The starting design is a 74-residue minibinder set against an anti-sigma regulatory factor from Bacteroidota.

Target sequence: MKAESKFQIFDAVPDSLEPIRDFIAAFATANNIERKKIFKLSLAVDEIATNIMNYGYPLAGIDDGTIQVSIGYQDKQLKVVLEDHAMPFNPIEKGMPTPEDLMKPVEDRPIGGLGIFLARQSVDLFDYEYREGKNRNIFVVAID

Starting binder sequence: MIIKKKEFLRQAMEYFKERGVSYEDYYEFLDLIFDIDEVDENEEIEAYQPLEDIFNHIFKYYELYMKNGGRANF

This is the structural model for those sequences.
């Protein structure tokens, strides 16, 4: 199977979540990837994209931000990269609640932590880097 | 907290059962995320949030899944 990749740019708004999932599913289905792997990847991407939309851009004061979604399939790995230009935010570091956070009611805690937990459970690799002024959230699901 | 993944899943299943979800539906859905039959007896999961909050968050995805036809067809 030859290497393949695509990208698409979406407005960073909740209405984009379903189109993002459709974009991922269309690419993965075209590569004969089983639905369970597609679901796991889409779930993780959905959680992180939601954080970018609800926290990343609003905290940066940006109301017309975008998310670039890149997807590729190579060497039995399905890979997604989300790129945004909000403030630098590493969910691996920020998704771990402090002891003080755990003493709060859930509605008063940073909401992104539940989503980051689930994203990390869903994929085989979740990673983060900041490059060229952009956050890059990286997701890999291994294909058997 | 650190909890056995099998115990985490048992509690997740009970959370869904209490909300009227059939065994077939919650098993299928949770298997999509956690690969239930592949979980080793000694495998652990580290949860930084209260388990009920995690289960509620997972349940919201179940509601989306059912809205989209109730199949793993993302």
């Amino acid at each position: 199977m030859k290497a393949e990749s695509k990208f698409q740019i979406f407005d960073a708004v909740p209405d984009s979540l379903e189109p993002i999932r459709d974009f991922i599913a269309a690419f993965a289905t075209a590569n004969n990837i089983e639905r369970k792997k597609i679901f796991k990847l889409s779930l993780a991407v959905d959680e992180i994209a939601t954080n970018i939309m609800n926290y990343g851009y609003p905290l940066a004061g940006i109301d017309d931000g975008t998310i670039q979604v890149s997807i590729g399939y190579q060497d039995k790995q399905l890979k997604v990269v989300l790129e945004d230009h909000a403030m630098p935010f590493n969910p691996i570091e920020k998704g771990m609640p402090t002891p003080e956070d755990l003493m709060k009611p859930v509605e008063d805690r940073p909401i992104g932590g539940l989503g980051i937990f689930l994203a990390r459970q869903s994929v085989d690799l979740f990673d983060y880097e900041y490059r060229e002024g952009k956050n890059r959230n990286i997701f890999v699901v291994a294909i058997d | 907290m650190i909890i056995k993944k099998k115990e985490f899943l048992r509690q997740a299943m009970e959370y869904f059962k209490e909300r009227g979800v059939s065994y077939e539906d919650y098993y299928e859905f949770l298997d999509l995320i956690f690969d239930i039959d592949e979980v080793d007896e000694n495998e652990e999961i580290e949860a930084y949030q209260p388990l009920e909050d995690i289960f509620n968050h997972i349940f919201k995805y179940y509601e989306l899944y059912m809205k989209n036809g109730g199949r793993a067809n993302f």

All structures and binding outcomes here come from computation, and none has been measured in an experiment.

The binder's second helix lies against the target's K36, F39 and K40, with binder D31 and D35 supplying salt bridges. Its second strand and the following loop cover the target's M96, P97, L114 and F117. Its third helix runs past target L114 and L118 to the acidic D46 and E47, and its tail reaches back to target F39. Each variant is compared with the working design, the best-ranked so far.

## Positions 49 and 57

What does Q49F+H57Y do? The binder's loop residue Q49 touches target L114, while H57, in the third helix, hydrogen-bonds to target E47 and lies against L114, G115 and L118.

The variant ranks better and becomes the working design. F49 spreads across the target's P97, G113, L114 and F117, Y57 keeps the histidine's partners, and binder Y48 gains contact with target F117 and R120. An aromatic ring plausibly suits this nonpolar patch, though the credit cannot be divided between the swaps.

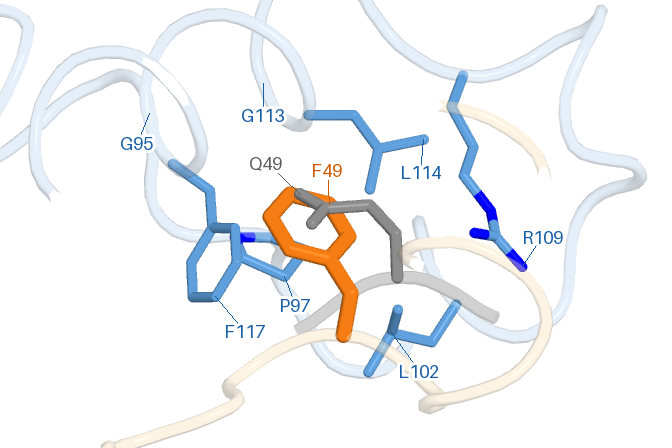
Q49F near target P97, G113, L114 and F117, with the old side chain gray, the new one orange and target residues blue. In every panel, a dashed line is a polar contact in that particular model; only those that persist from model to model count as bonds in the text.

## Position 46

How does E46L fare, in the binder's second strand, where the glutamate only grazes target F117?

The ranking is about level, and the swap is not kept. Leucine also just brushes F117, so this position probably sits too far out for its chemistry to matter much.

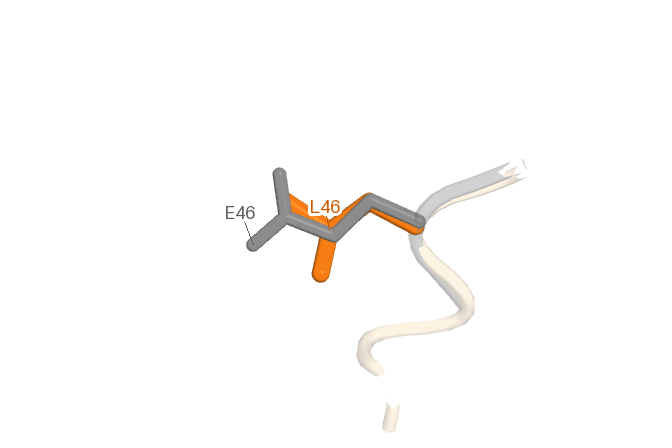
E46L, with no target residue near enough to draw.

## Positions 45 and 57

What happens with I45S+Y57I? The binder's strand residue I45 rests on target F117 and Q121, and Y57 links target E47 to the patch around L118.

This variant ranks far worse. No reliable bound arrangement emerges, so its contacts cannot be read. Losing a nonpolar side chain and a hydrogen-bonding ring together may remove too much support.

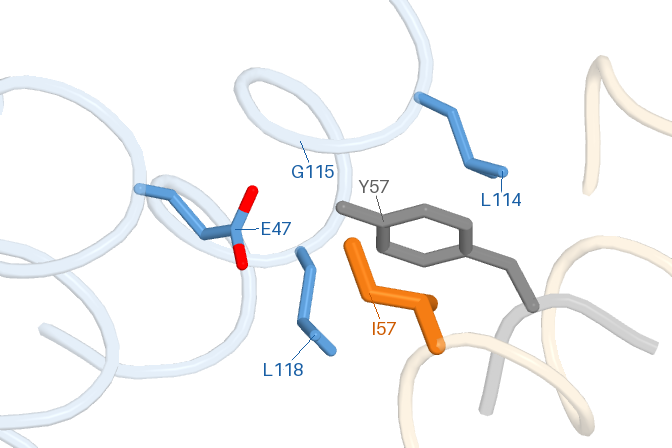
Y57I with target E47, L114, G115 and L118.

## Position 32

How does L32V compare, given that this leucine in the binder's second helix leans on target F39?

It ranks worse. Valine touches target K36 and F39, but binder I33 loses its backbone hydrogen bond to target K40, and binder F49 leaves target F117. A shorter, beta-branched residue, less comfortable in a helix, may shift how the binder sits.

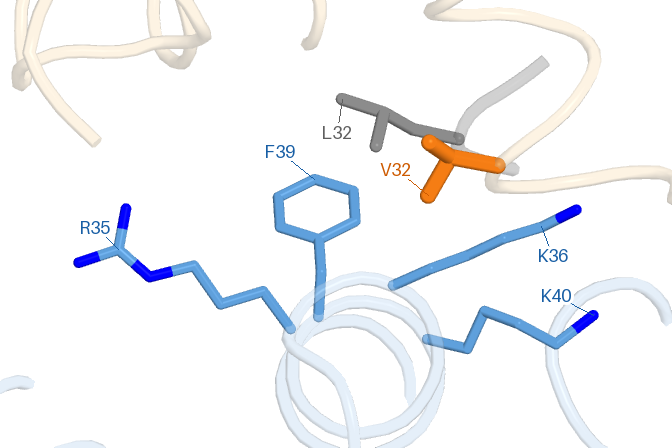
L32V beside target R35, K36, F39 and K40.

## Positions 47 and 54

What comes of A47L+I54V? Binder A47, in the second strand, scarcely reaches target F117, while I54 in the third helix presses against it.

The pair ranks worse. L47 now meets F117, and V54 touches target L114 and F117. However, binder Y48 and F49 both lose F117, and Y48 loses its hydrogen bond to target R120. The new packing seems to displace more useful contacts.

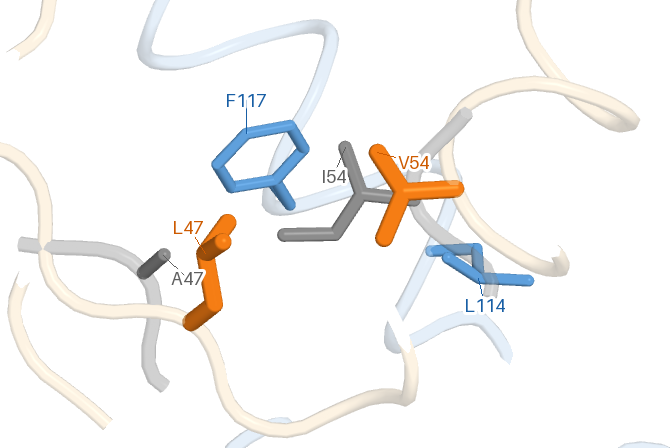
I54V and A47L near target L114 and F117.

## Positions 47 and 57

What about A47L+Y57I, replacing the binder alanine at the edge of target F117 and the tyrosine bonded to target E47?

The result ranks far worse. L47 again reaches F117, but I57 holds only target L114 and L118, giving up E47 and G115. Binder I33, F34 and I45 also lose contacts. Both Y57I variants fall sharply, which points to the missing tyrosine, although neither isolates it.

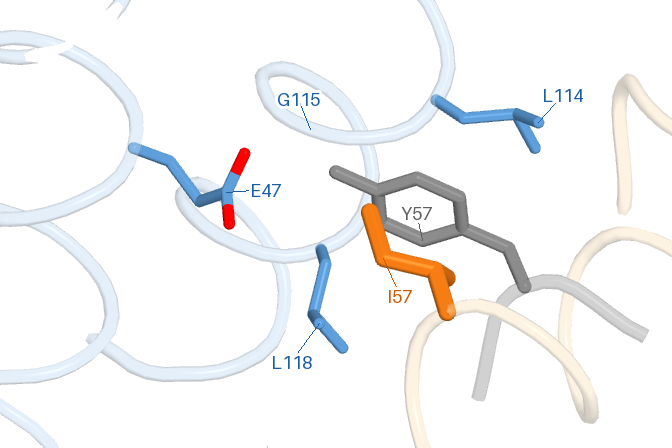
Y57I among target E47, L114, G115 and L118.

## Positions 72 and 74

How does the binder's tail respond to A72G+F74Y? A72 has no lasting target contact, and F74 sits on target F39.

The ranking hardly moves, and the working design stands. G72 skims target R35 and F39, while Y74 lies against target R21 instead of F39. The tail may be flexible enough to trade one surface for another.

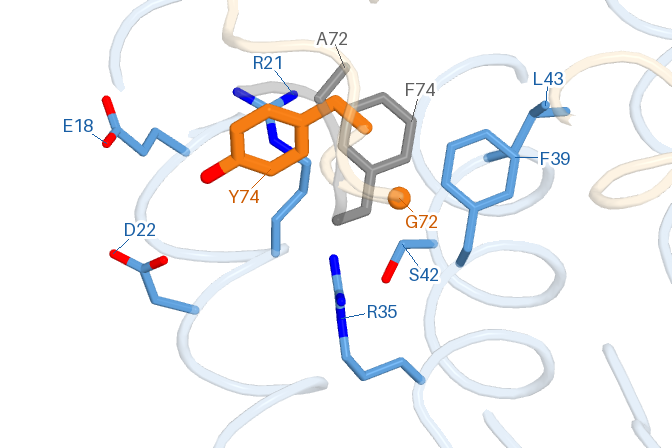
F74Y and A72G near target R21, R35, F39, S42 and L43.

## Positions 32 and 49

What follows from L32M+F49D? Binder L32 touches target F39, and F49 covers target P97, G113, L114 and F117.

This combination ranks worse. M32 meets target K36 and F39 and makes a backbone hydrogen bond to K40, but D49 retains only L114, and its binder neighbors Y48 and P50 lose contacts. A carboxylate on a nonpolar patch is the likelier cost, though methionine may contribute.

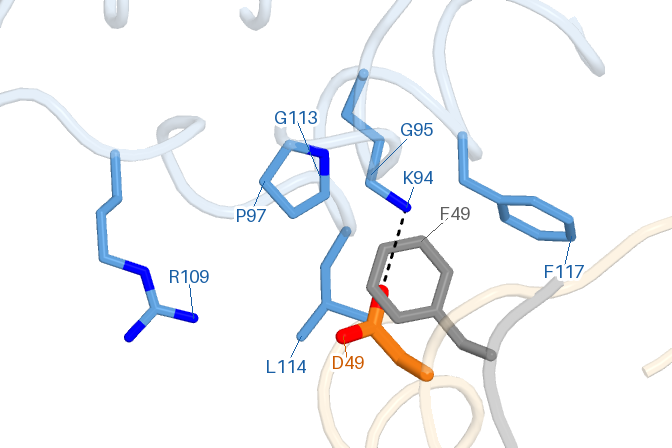
F49D near target P97, G113, L114 and F117.

## Positions 36 and 71

Where does I36V+R71K leave the design? Both are binder loop positions: I36 makes no consistent target contact, and R71 forms a salt bridge with target E18.

The variant ranks better, and both swaps join the working design. Neither new residue holds a steady contact, and binder Y48 loses its hydrogen bond to target R120. The contacts do not explain this gain.

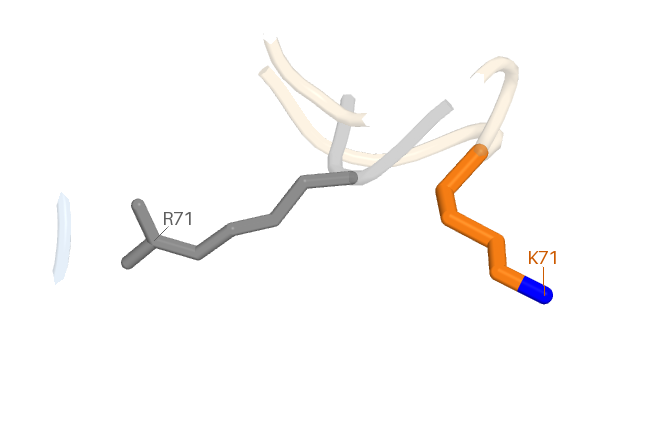
R71K, with the old binder laid onto the new pose and no target residue near enough to draw.

## Positions 57 and 74

What is the effect of Y57K+F74Y? Binder Y57 spans target E47, L114, G115 and L118. F74 now touches target F39 and L43, with a backbone hydrogen bond to R21.

It ranks far worse. K57 forms a salt bridge with E47 and keeps L118, but loses L114 and G115. Y74 keeps F39 and L43 without the bond to R21. Since F74Y was tolerated in an earlier pairing, lysine is the main suspect: its charge apparently cannot replace a ring's broad packing.

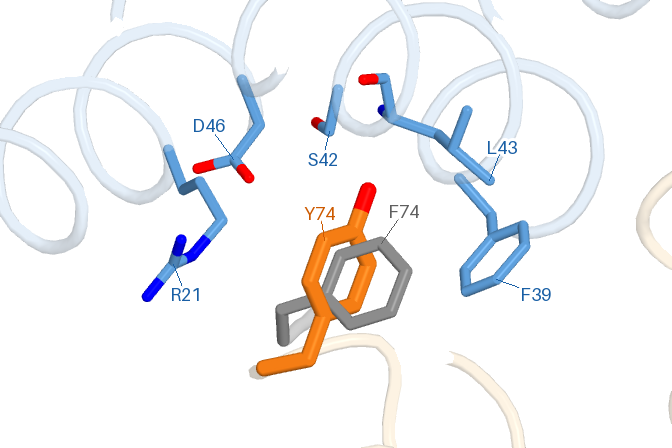
F74Y near target R21, F39, S42, L43 and D46.

## Position 61

What does Y61M change in the binder's third helix, where the tyrosine hydrogen-bonds to target E47 and touches L118?

The two rank about equally, so tyrosine stays. Methionine gives up E47 and rests on target L43 and L118, while binder Y48 regains its bond to target R120. These gains may offset the lost polar contact.

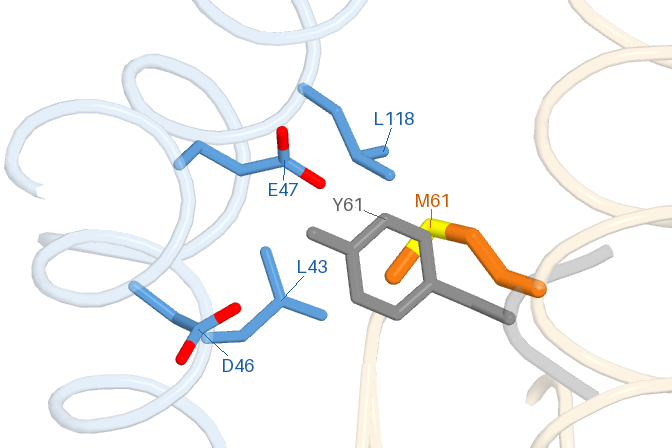
Y61M with target L43, D46, E47 and L118.

## Positions 49 and 74

How does F49V+F74E fare? Binder F49 covers the target patch from P97 to F117, and F74 contacts target R21, F39 and L43.

The variant ranks far worse. V49 reaches only target L114, and E74 finds no stable partner. Valine is probably too small to span its patch and glutamate ill suited to a nonpolar surface, but their shares of the loss are unknown.

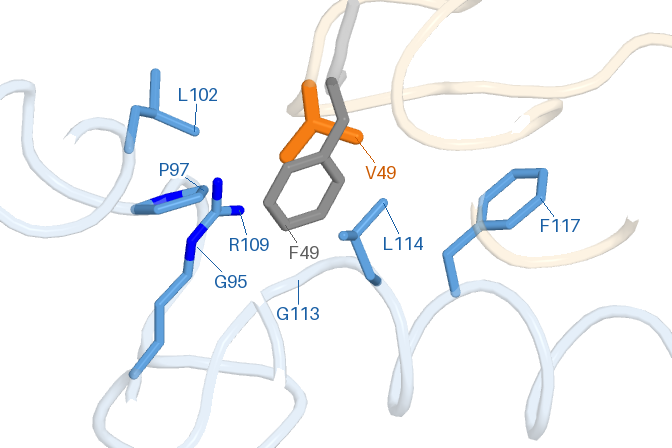
F49V near target P97, G113, L114 and F117.

## Positions 48 and 54

What happens with Y48T+I54T? The binder's loop residue Y48 lies across target M96, P97 and F117, and I54 also contacts F117.

Together they rank worse. T48 keeps only M96, and although T54 touches target L114 and F117, binder F49 loses F117 and I58 loses target L118. Small polar side chains likely cover this hydrophobic surface less well.

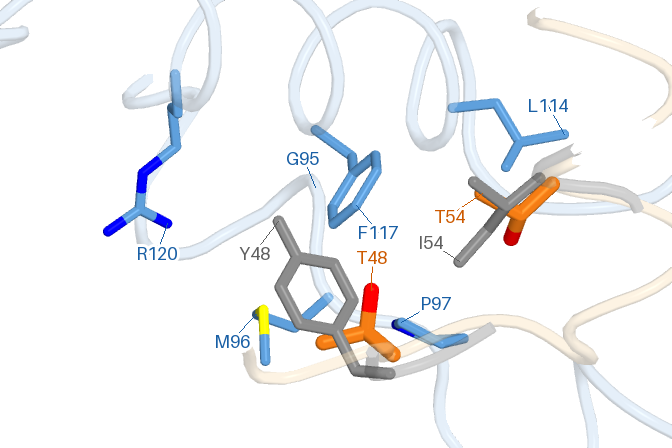
Y48T and I54T near target M96, P97, L114 and F117.

## Arginine at position 61

What does Y61R bring, in place of the binder tyrosine that bonds to target E47 and leans on L118?

This swap ranks better and enters the working design. Arginine forms salt bridges with target D46 and E47, and binder F74 gains contact with target S42. A positive charge facing adjacent carboxylates plausibly offers more than either tyrosine's hydroxyl or methionine's packing.

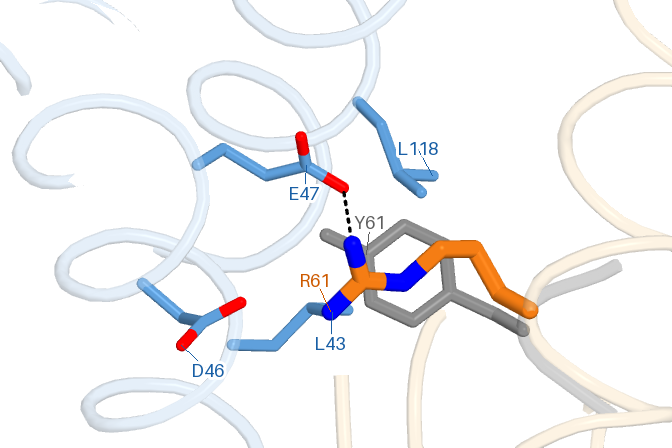
Y61R with target L43, D46, E47 and L118.

## Positions 49 and 57 revisited

How does F49N+Y57H compare? Binder F49 covers target P97, G113, L114 and F117, while Y57 bonds to target E47 and lies along L114, G115 and L118.

It ranks worse. N49 keeps only P97 and L114, and binder Y48 loses target F117. H57 preserves the hydrogen bond and most of the packing. This near return to the starting pair supports the larger aromatics, again without separating them.

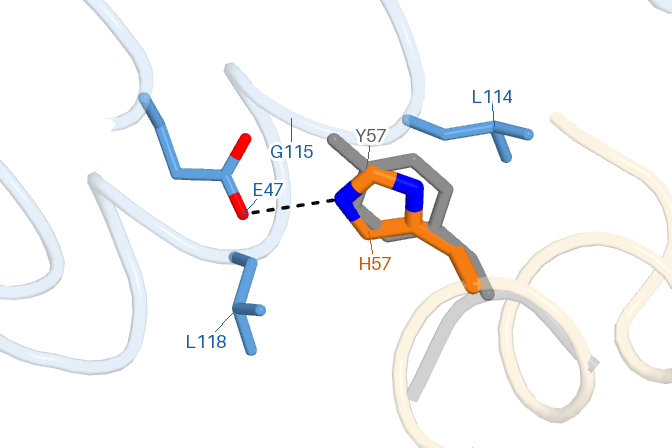
Y57H among target E47, L114, G115 and L118.

## Lysine at position 61

What does R61K do where the binder's arginine pairs with target D46 and E47?

The ranking is essentially unchanged, and arginine is retained. Lysine bridges to E47 alone, while binder Y65 and N73 pick up target R35 and R21, respectively. Positive charge seems to matter more than which residue carries it.

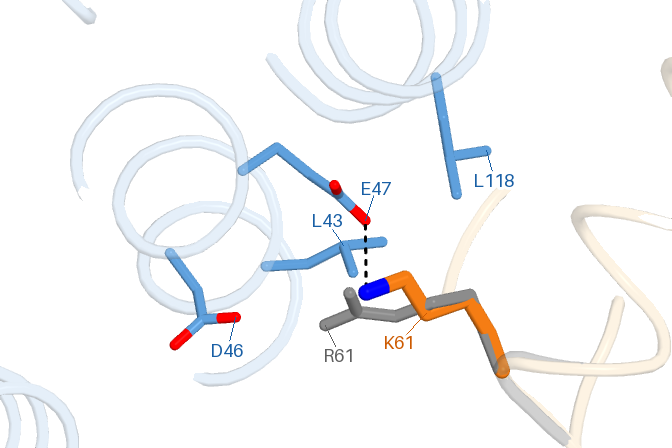
R61K with target L43, D46, E47 and L118.

## Positions 32 and 45

What results from L32W+I45Q? Binder L32 rests on target F39, and I45 on target F117 and Q121.

The pair ranks worse. W32 spreads over target R35, K36 and F39, with a backbone hydrogen bond to K40. Q45 hydrogen-bonds to Q121 but leaves F117, and binder F74 loses target R21 and S42. Lost nonpolar packing at 45, or tryptophan's bulk disturbing the tail, could be responsible.

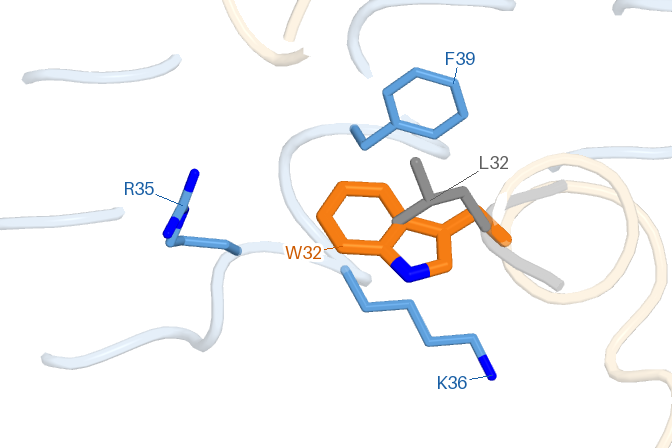
L32W beside target R35, K36 and F39.

## What does this target want from a binder?

The best design carries I36V+Q49F+H57Y+Y61R+R71K. It ranks far better than the start, with a confidently predicted interface.

Final binder sequence: MIIKKKEFLRQAMEYFKERGVSYEDYYEFLDLIFDVDEVDENEEIEAYFPLEDIFNYIFKRYELYMKNGGKANF

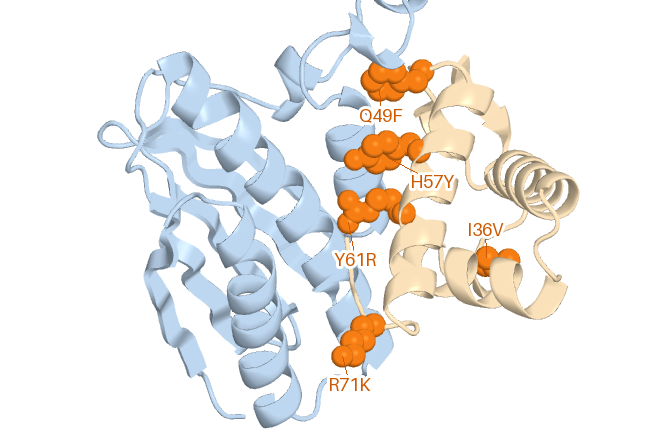
The whole final complex, with the target pale blue, the binder pale orange and side chains that differ from the start as orange spheres.

The predictions favor broad nonpolar cover of the target's P97, L114 and F117, supplied by aromatics at binder positions 48 and 49 and isoleucines at 45 and 54. At binder 57 they favor tyrosine, which can hydrogen-bond to target E47 while packing against L114, G115 and L118. At binder 61 they favor arginine or lysine facing the target's acidic D46 and E47.

Around target F39, the models favor leucine at binder 32 and tolerate either phenylalanine or tyrosine at 74. Binder D31 and D35 provide salt bridges in the region of target K36 and K40, though neither was varied. V36 and K71 are favored as a pair, for no evident reason.

The predictions argue against small or polar residues at binder 45, 48, 49 and 54, isoleucine or lysine at 57, added bulk at 47 and glutamate at 74. Most of these warnings come from paired swaps, so individual blame remains uncertain.